# Shaping a nanobody against interleukin-36 alpha

This site on interleukin-36 alpha poses a mixed chemical problem. Nonpolar side chains lie among charged residues, amides and exposed backbone, so a binder must cover the greasy patches while offering partners to the polar groups it takes out of water. All structures and binding effects here come from computation, not experiment.

Target sequence: MNKEKELRAASPSLRHVQDLSSRVWILQNNILTAVPRKEQTVPVTITLLPCQYLDTLETNRGDPTYMGVQRPMSCLFCTKDGEQPVLQLGEGNIMEMYNKKEPVKASLFYHKKSGTTSTFESAAFPGWFIAVCSKGSCPLILTQELGEIFITDFEMIVVH

Starting nanobody (VHH): QLQLVESGGGLVQPGGSLRLSCEASGFTESLLIMGWYRQAPGKQRELVAFILYLGTAEYADSVKGRFTISRDNAKNTVYLQMNSLRPEDTAIYYCAKLKIVDFDNLIVRVDYWGKGTPVTVSS

Structure prediction before any mutation:
Amino acid sequence: MNKEKELRAASPSLRHVQDLSSRVWILQNNILTAVPRKEQTVPVTITLLPCQYLDTLETNRGDPTYMGVQRPMSCLFCTKDGEQPVLQLGEGNIMEMYNKKEPVKASLFYHKKSGTTSTFESAAFPGWFIAVCSKGSCPLILTQELGEIFITDFEMIVVH
Amino acid sequence: QLQLVESGGGLVQPGGSLRLSCEASGFTESLLIMGWYRQAPGKQRELVAFILYLGTAEYADSVKGRFTISRDNAKNTVYLQMNSLRPEDTAIYYCAKLKIVDFDNLIVRVDYWGKGTPVTVSS
């Protein structure tokens, strides 16, 4: 099970993301939105980097992973609006977080694979998952309501 | 050129209201985190409020409940609605473009300052 780390600088993985209804993630006015795919749809390129410092993390929830957007270079992060965990998008480089000596939990998501799909649970707010609504076009949100009106299972497609 | 242009400052009586505006221009990035700082005579510049791109706002304790920050992303403009003004609110108010330096604690640093707009609250 041991995998040797690459000795040179890591680089982010690049993915397009969609749900099982083929709604793709796009970035529109710096808001991540899931929209029905059409011929002219340009999916956003999501960046991912696994966290190097796992001692304070609950890795049984998934692989702790920094998530961001390639263009414009930005980070996904979780914060509170009152008592409500909310997903935010902010100017930043996930490589800088990856290189810190300790985890930046606000920008970490437990990435858990199940068959051909993945879920993304906030490390800062355990039990809260990246989600989209069940129909139409809608922003990405955080939710605790699994398996009913929100979709938390996504497919990631490698960008070459 | 990068510019932050404030407006809406002035003289107002205690208990009154003012609305400050700050328009950002010349920035090539579409993702801006913006806020307001103030500097009273003889004091250090202090954070008043900032707003994240998707609308979550943070406020200094001294202004909570009286001031409201908001944004219009279509105009790259941020507003500070100041109600129930007190003489202690007298300061030069500066618009700022911000960068998050601690995501876990939501600590920010200023990348760019506006020129400032004076606000005077007196009888």

Residues are numbered sequentially along each chain, not by an antibody scheme. Each variant is made from, and compared with, the current lead, meaning the best design so far.

## 1. S30A and L52I

Together, S30A in CDR1 and L52I in CDR2 sharply decrease predicted affinity. In the starting design, binder Ser30 hydrogen-bonds to target Asn30, and binder Leu52 rests against target Phe77 and Gln88. Alanine removes a hydroxyl, while isoleucine moves a branch closer to the backbone. Either could spoil the fit, but the variant has no reliable modelled arrangement, and the effects cannot be separated. Neither mutation is kept.

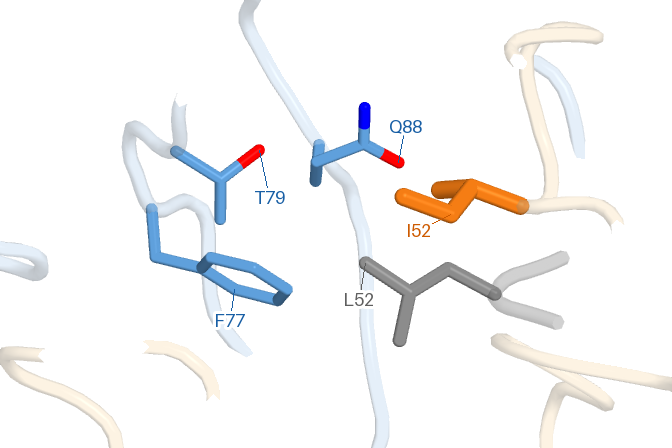
L52I beside target Phe77, Thr79 and Gln88, with the old side chain gray, the new one orange and target residues blue. In every panel, a dashed line is a polar contact in that particular model; the discussion ignores those that don't recur across predictions.

## 2. D104F

D104F in CDR3 is predicted to be severely damaging. Binder Asp104 lies against target Val104 and hydrogen-bonds to the backbone of target Lys105 and Ala106. A carboxylate suits the exposed backbone NH groups at the start of a helix. A phenyl ring cannot replace those bonds, which may explain why no convincing complex emerges. Aspartate stays.

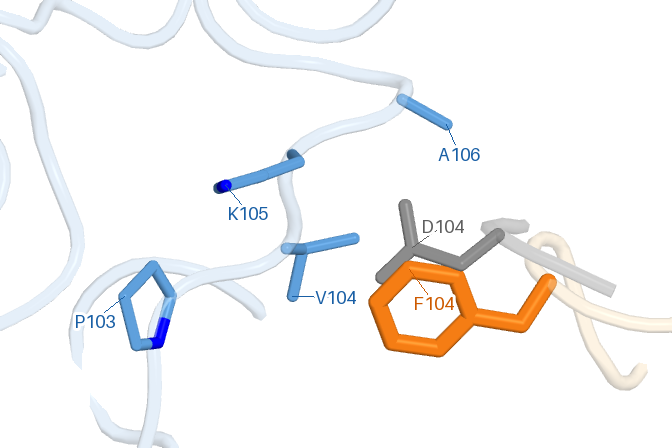
D104F near target Pro103, Val104, Lys105 and Ala106.

## 3. F103M

With F103M in CDR3, predicted affinity falls steeply. Binder Phe103 contacts target Phe77 and Met97, a nonpolar patch spanning a strand and a helix. Methionine is also hydrophobic, but its flexible chain probably covers this patch less well than a broad ring. The variant's placement is uncertain, and the starting design remains the current lead.

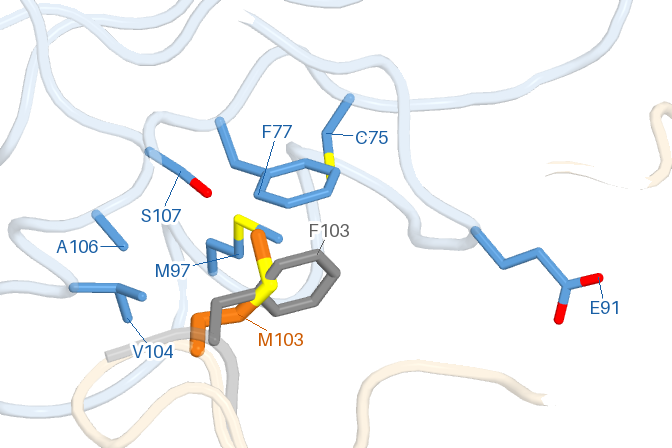
F103M among target residues including Cys75, Phe77 and Met97.

## 4. L31I

The CDR1 mutation L31I increases predicted affinity. Binder Leu31 touches target Asn30, Leu89 and Gly90. Isoleucine keeps the latter two, gives up Asn30 and reaches target Pro72 and Glu91. Because these side chains are isomers, the gain probably reflects a shape better matched to the target strand. L31I is carried forward.

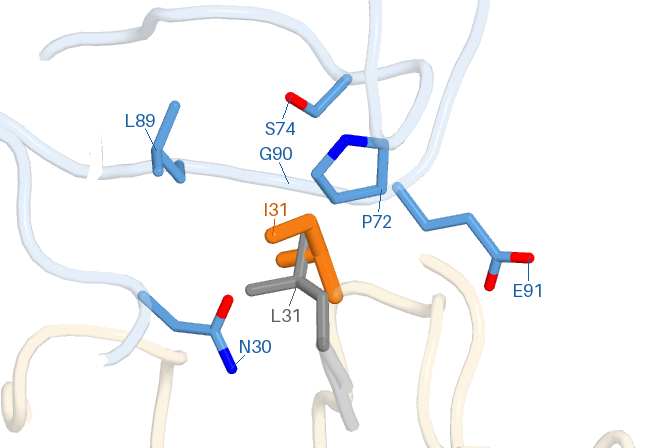
L31I with target Asn30, Pro72, Leu89, Gly90 and Glu91.

## 5. I31N

At the same position, I31N decreases predicted affinity. Binder Asn31 hydrogen-bonds to the backbone of target Leu89, and binder Glu29 gains contact with target Glu91, but isoleucine's packing from target Leu89 to Glu91 and against Pro72 is lost. The new bond apparently does not repay that loss and the cost of dehydrating an amide. Isoleucine is retained.

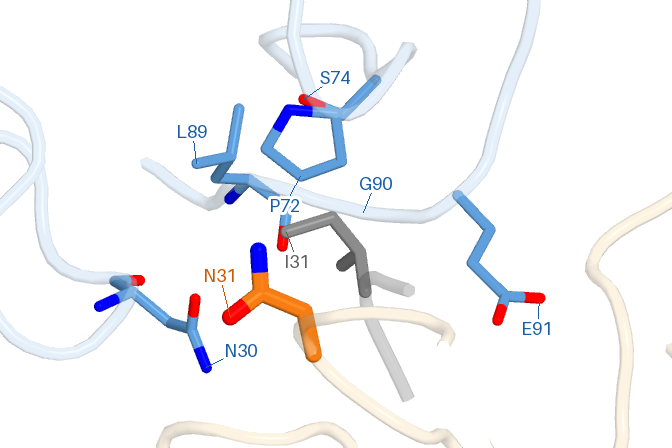
I31N with target Asn30, Pro72, Leu89, Gly90 and Glu91.

## 6. K97Q and I100L

The CDR3 pair K97Q and I100L is predicted to be highly damaging. In the current lead, binder Lys97 forms a salt bridge with target Glu91, and binder Ile100 leans on target Phe77. Glutamine removes the positive charge, and leucine reshapes a hydrophobic contact. Charge loss is a plausible cause, though the mutations are not separated and no dependable bound structure results. Both are dropped.

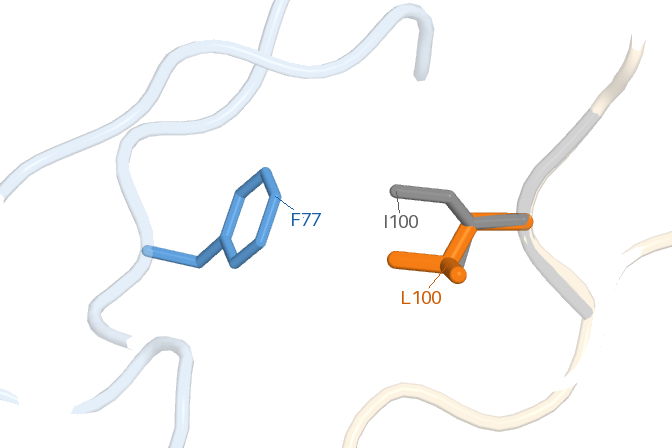
I100L beside target Phe77, with the variant overlaid on the current lead's pose.

## 7. S30M and D104F

Combining S30M with D104F greatly decreases predicted affinity. Binder Ser30 only grazes target Pro72 in the current lead, whereas binder Asp104 still bonds to the backbone of target Lys105 and Ala106. The variant cannot be placed with confidence. D104F was already very costly alone, so this result says little about methionine. The current lead stands.

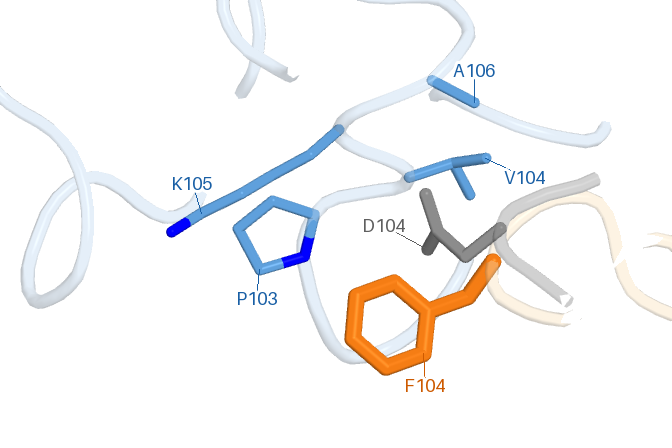
D104F near target Pro103 through Ala106, with the variant overlaid on the current lead's pose.

## 8. K97Y

K97Y brings a large decrease in predicted affinity. Tyrosine is bulky and neutral, so it cannot reproduce the salt bridge from binder Lys97 to target Glu91, and its own contacts are unresolved. This single mutation supports a need for positive charge here, although the ring might also fit badly. Lysine stays.

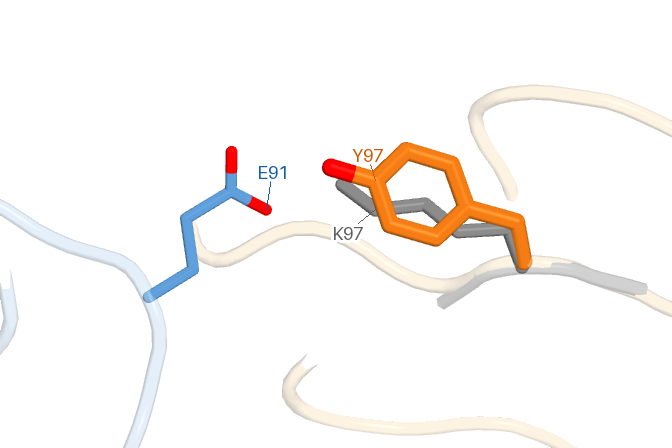
K97Y beside target Glu91, with the variant overlaid on the current lead's pose.

## 9. L54I and V108P

L54I in CDR2 and V108P in CDR3 are jointly predicted to be advantageous. Binder Leu54 contacts target Ile31 and Gln88, with a backbone hydrogen bond to the latter. Ile54 instead sits against target Val86 and Gln88 without that bond. Elsewhere, binder Phe103 gains target Gly90, while binder Ile100 leaves target Phe77.

Binder position 108 has no persistent target contact before or after, though proline could restrict the loop's shape. Neither mutation can be credited alone, and both enter the current lead.

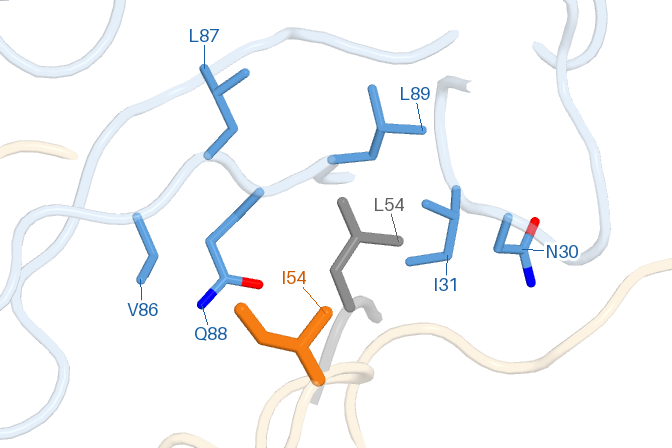
L54I among target residues including Ile31, Val86 and Gln88.

## 10. I54P and K97I

With I54P and K97I, predicted affinity decreases markedly. Binder Pro54 merely brushes target Leu87 and Gln88, where isoleucine packed against Val86 and Gln88. Binder Ile97 makes no lasting contact, so the bridge to target Glu91 disappears.

The disturbance spreads: binder Tyr53 loses its bond to the backbone of target Asn29, and binder Lys99 loses target Glu91 and Glu96. The result fits the earlier cost of replacing Lys97, but proline may contribute too. Neither is kept.

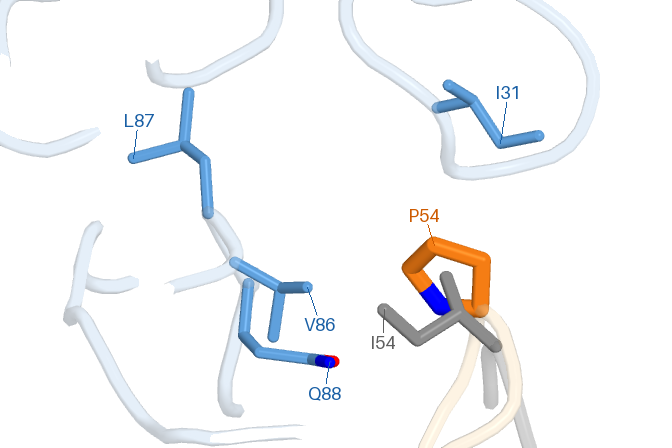
I54P near target Ile31, Val86, Leu87 and Gln88.

## 11. S30R and K99H

Introducing S30R with K99H is predicted to be very damaging. In the current lead, binder Ser30 hydrogen-bonds to target Asn30, while binder Lys99 in CDR3 runs along target Glu91 and forms a salt bridge with Glu96. Arginine may crowd the first site, and histidine, shorter and mostly neutral, is a poor substitute at the second. With no trustworthy arrangement for the variant, both explanations remain tentative. The current lead is unchanged.

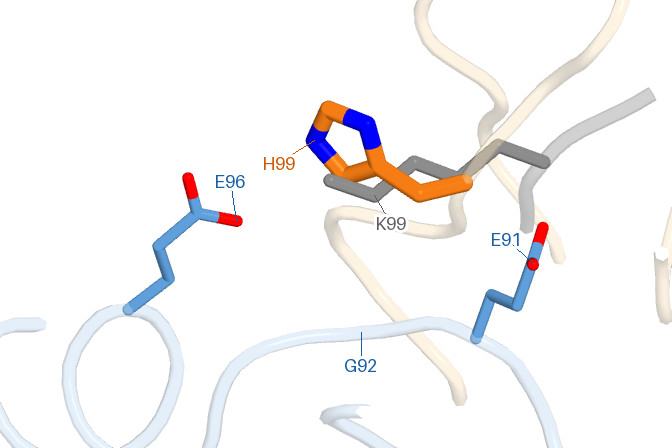
K99H near target Glu91, Gly92 and Glu96.

## 12. D102E

D102E in CDR3 lowers predicted affinity. Binder Asp102 has only marginal contact with target Lys100, and glutamate has no consistent target contact. Neighbouring binder Val101 also loses its backbone hydrogen bond to that lysine. Since charge is conserved, the extra methylene may act by shifting the loop. Aspartate is retained.

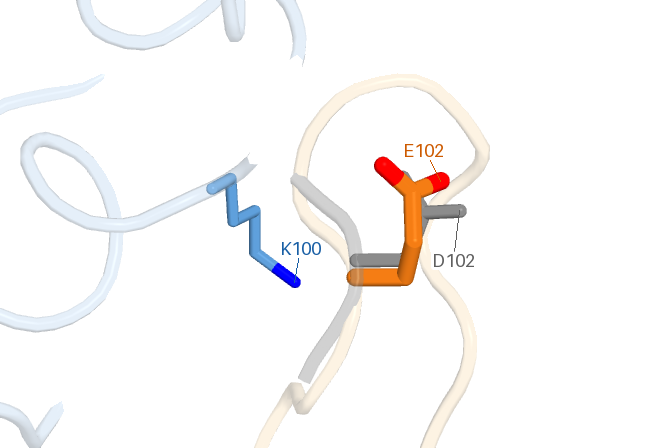
D102E beside target Lys100.

## 13. V101D and D104A

V101D and D104A together decrease predicted affinity drastically, leaving the binding geometry uncertain. Binder Val101 bonds to target Lys100 through its backbone, which aspartate could in principle still do. Binder Ala104, however, lacks the carboxylate that engages target Lys105 and Ala106. Every variant that replaces Asp104 fares badly, although V101D may share the blame here. Both mutations are discarded.

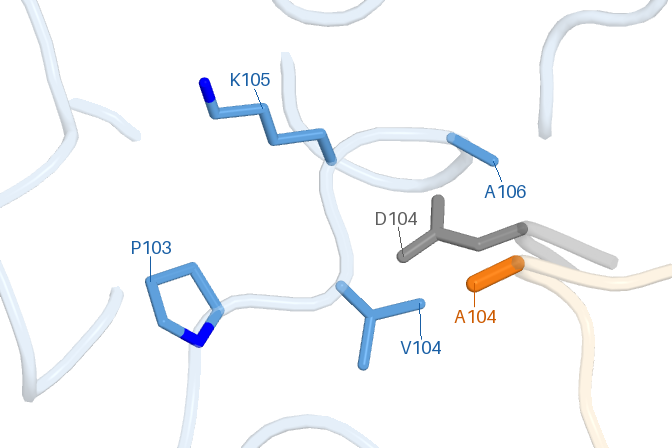
D104A near target Pro103, Val104, Lys105 and Ala106.

## 14. I33V

I33V in CDR1 increases predicted affinity. Neither side chain at binder position 33 steadily touches the target, but adjacent binder Leu32 gains contact with target Glu91. The effect appears indirect, perhaps because a smaller residue lets the loop settle differently. I33V joins the current lead.

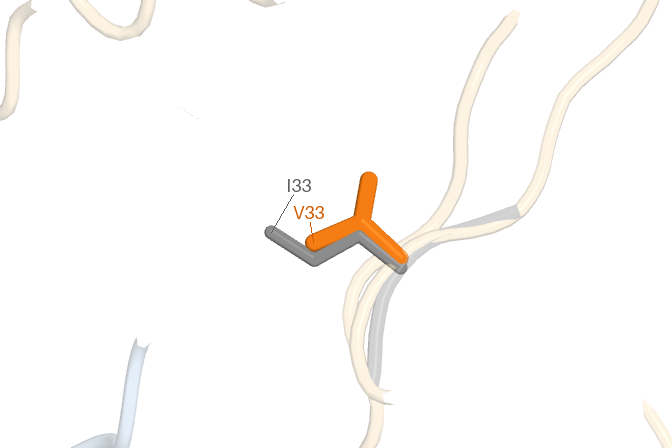
I33V, with no target residue close enough to be drawn.

## 15. Y53F

Y53F in CDR2 is predicted to be tolerated, with essentially no change. Phenylalanine preserves binder Tyr53's packing against target Asn29, Asn30 and Ile31 but loses the hydrogen bond to the Asn29 backbone. This suggests that the ring matters more than its hydroxyl. With no gain, the current lead keeps tyrosine.

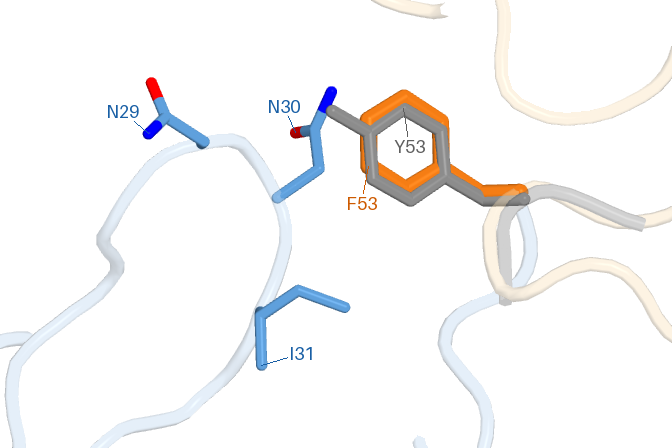
Y53F beside target Asn29, Asn30 and Ile31.

## The final design

The best design is variant 14, which carries L31I, I33V, L54I and V108P. Its predicted affinity is far higher than that of the start, and its interface is modelled with confidence.

Final sequence: QLQLVESGGGLVQPGGSLRLSCEASGFTESILVMGWYRQAPGKQRELVAFILYIGTAEYADSVKGRFTISRDNAKNTVYLQMNSLRPEDTAIYYCAKLKIVDFDNLIPRVDYWGKGTPVTVSS

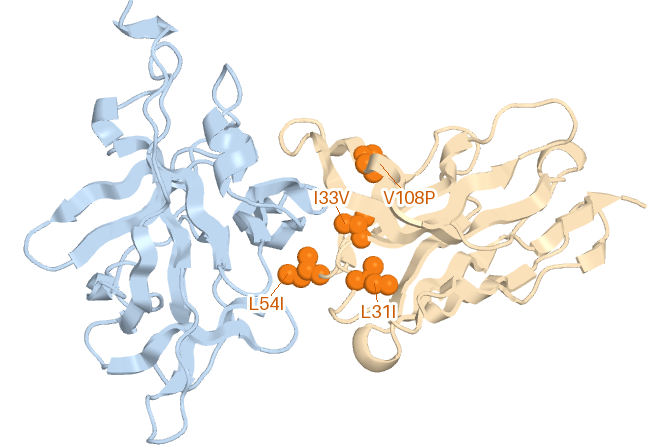
The final complex, with the target pale blue, the binder pale orange and side chains that differ from the start as orange spheres.

## What this target wants from a binder

In CDR3, the predictions favor an aromatic ring at binder position 103 over target Cys75, Phe77, Gly90 and Met97, a carboxylate at binder position 104 facing the backbone of target Lys105 and Ala106, and lysine at binder position 97 opposite target Glu91. Single mutations support each choice. Binder Lys99 also pairs with target Glu96, though its contribution is not isolated.

Around this core, the favored binder has Leu32 along target Leu89 to Glu91, Leu52 and Ile54 against target Gln88, and a ring at position 53 over target Asn29 to Ile31. Its small polar Ser30 and Thr56 hydrogen-bond to target Asn30 and Gln88, respectively. Binder Ile31 and Val33 are preferred even though neither is a steady contact in the final model, perhaps because they shape CDR1.

The predictions argue against removing the charged anchors, exchanging binder Phe103 for a flexible chain, putting asparagine at binder position 31 or lengthening binder Asp102. They favor modest changes in nonpolar shape around anchors that are left intact.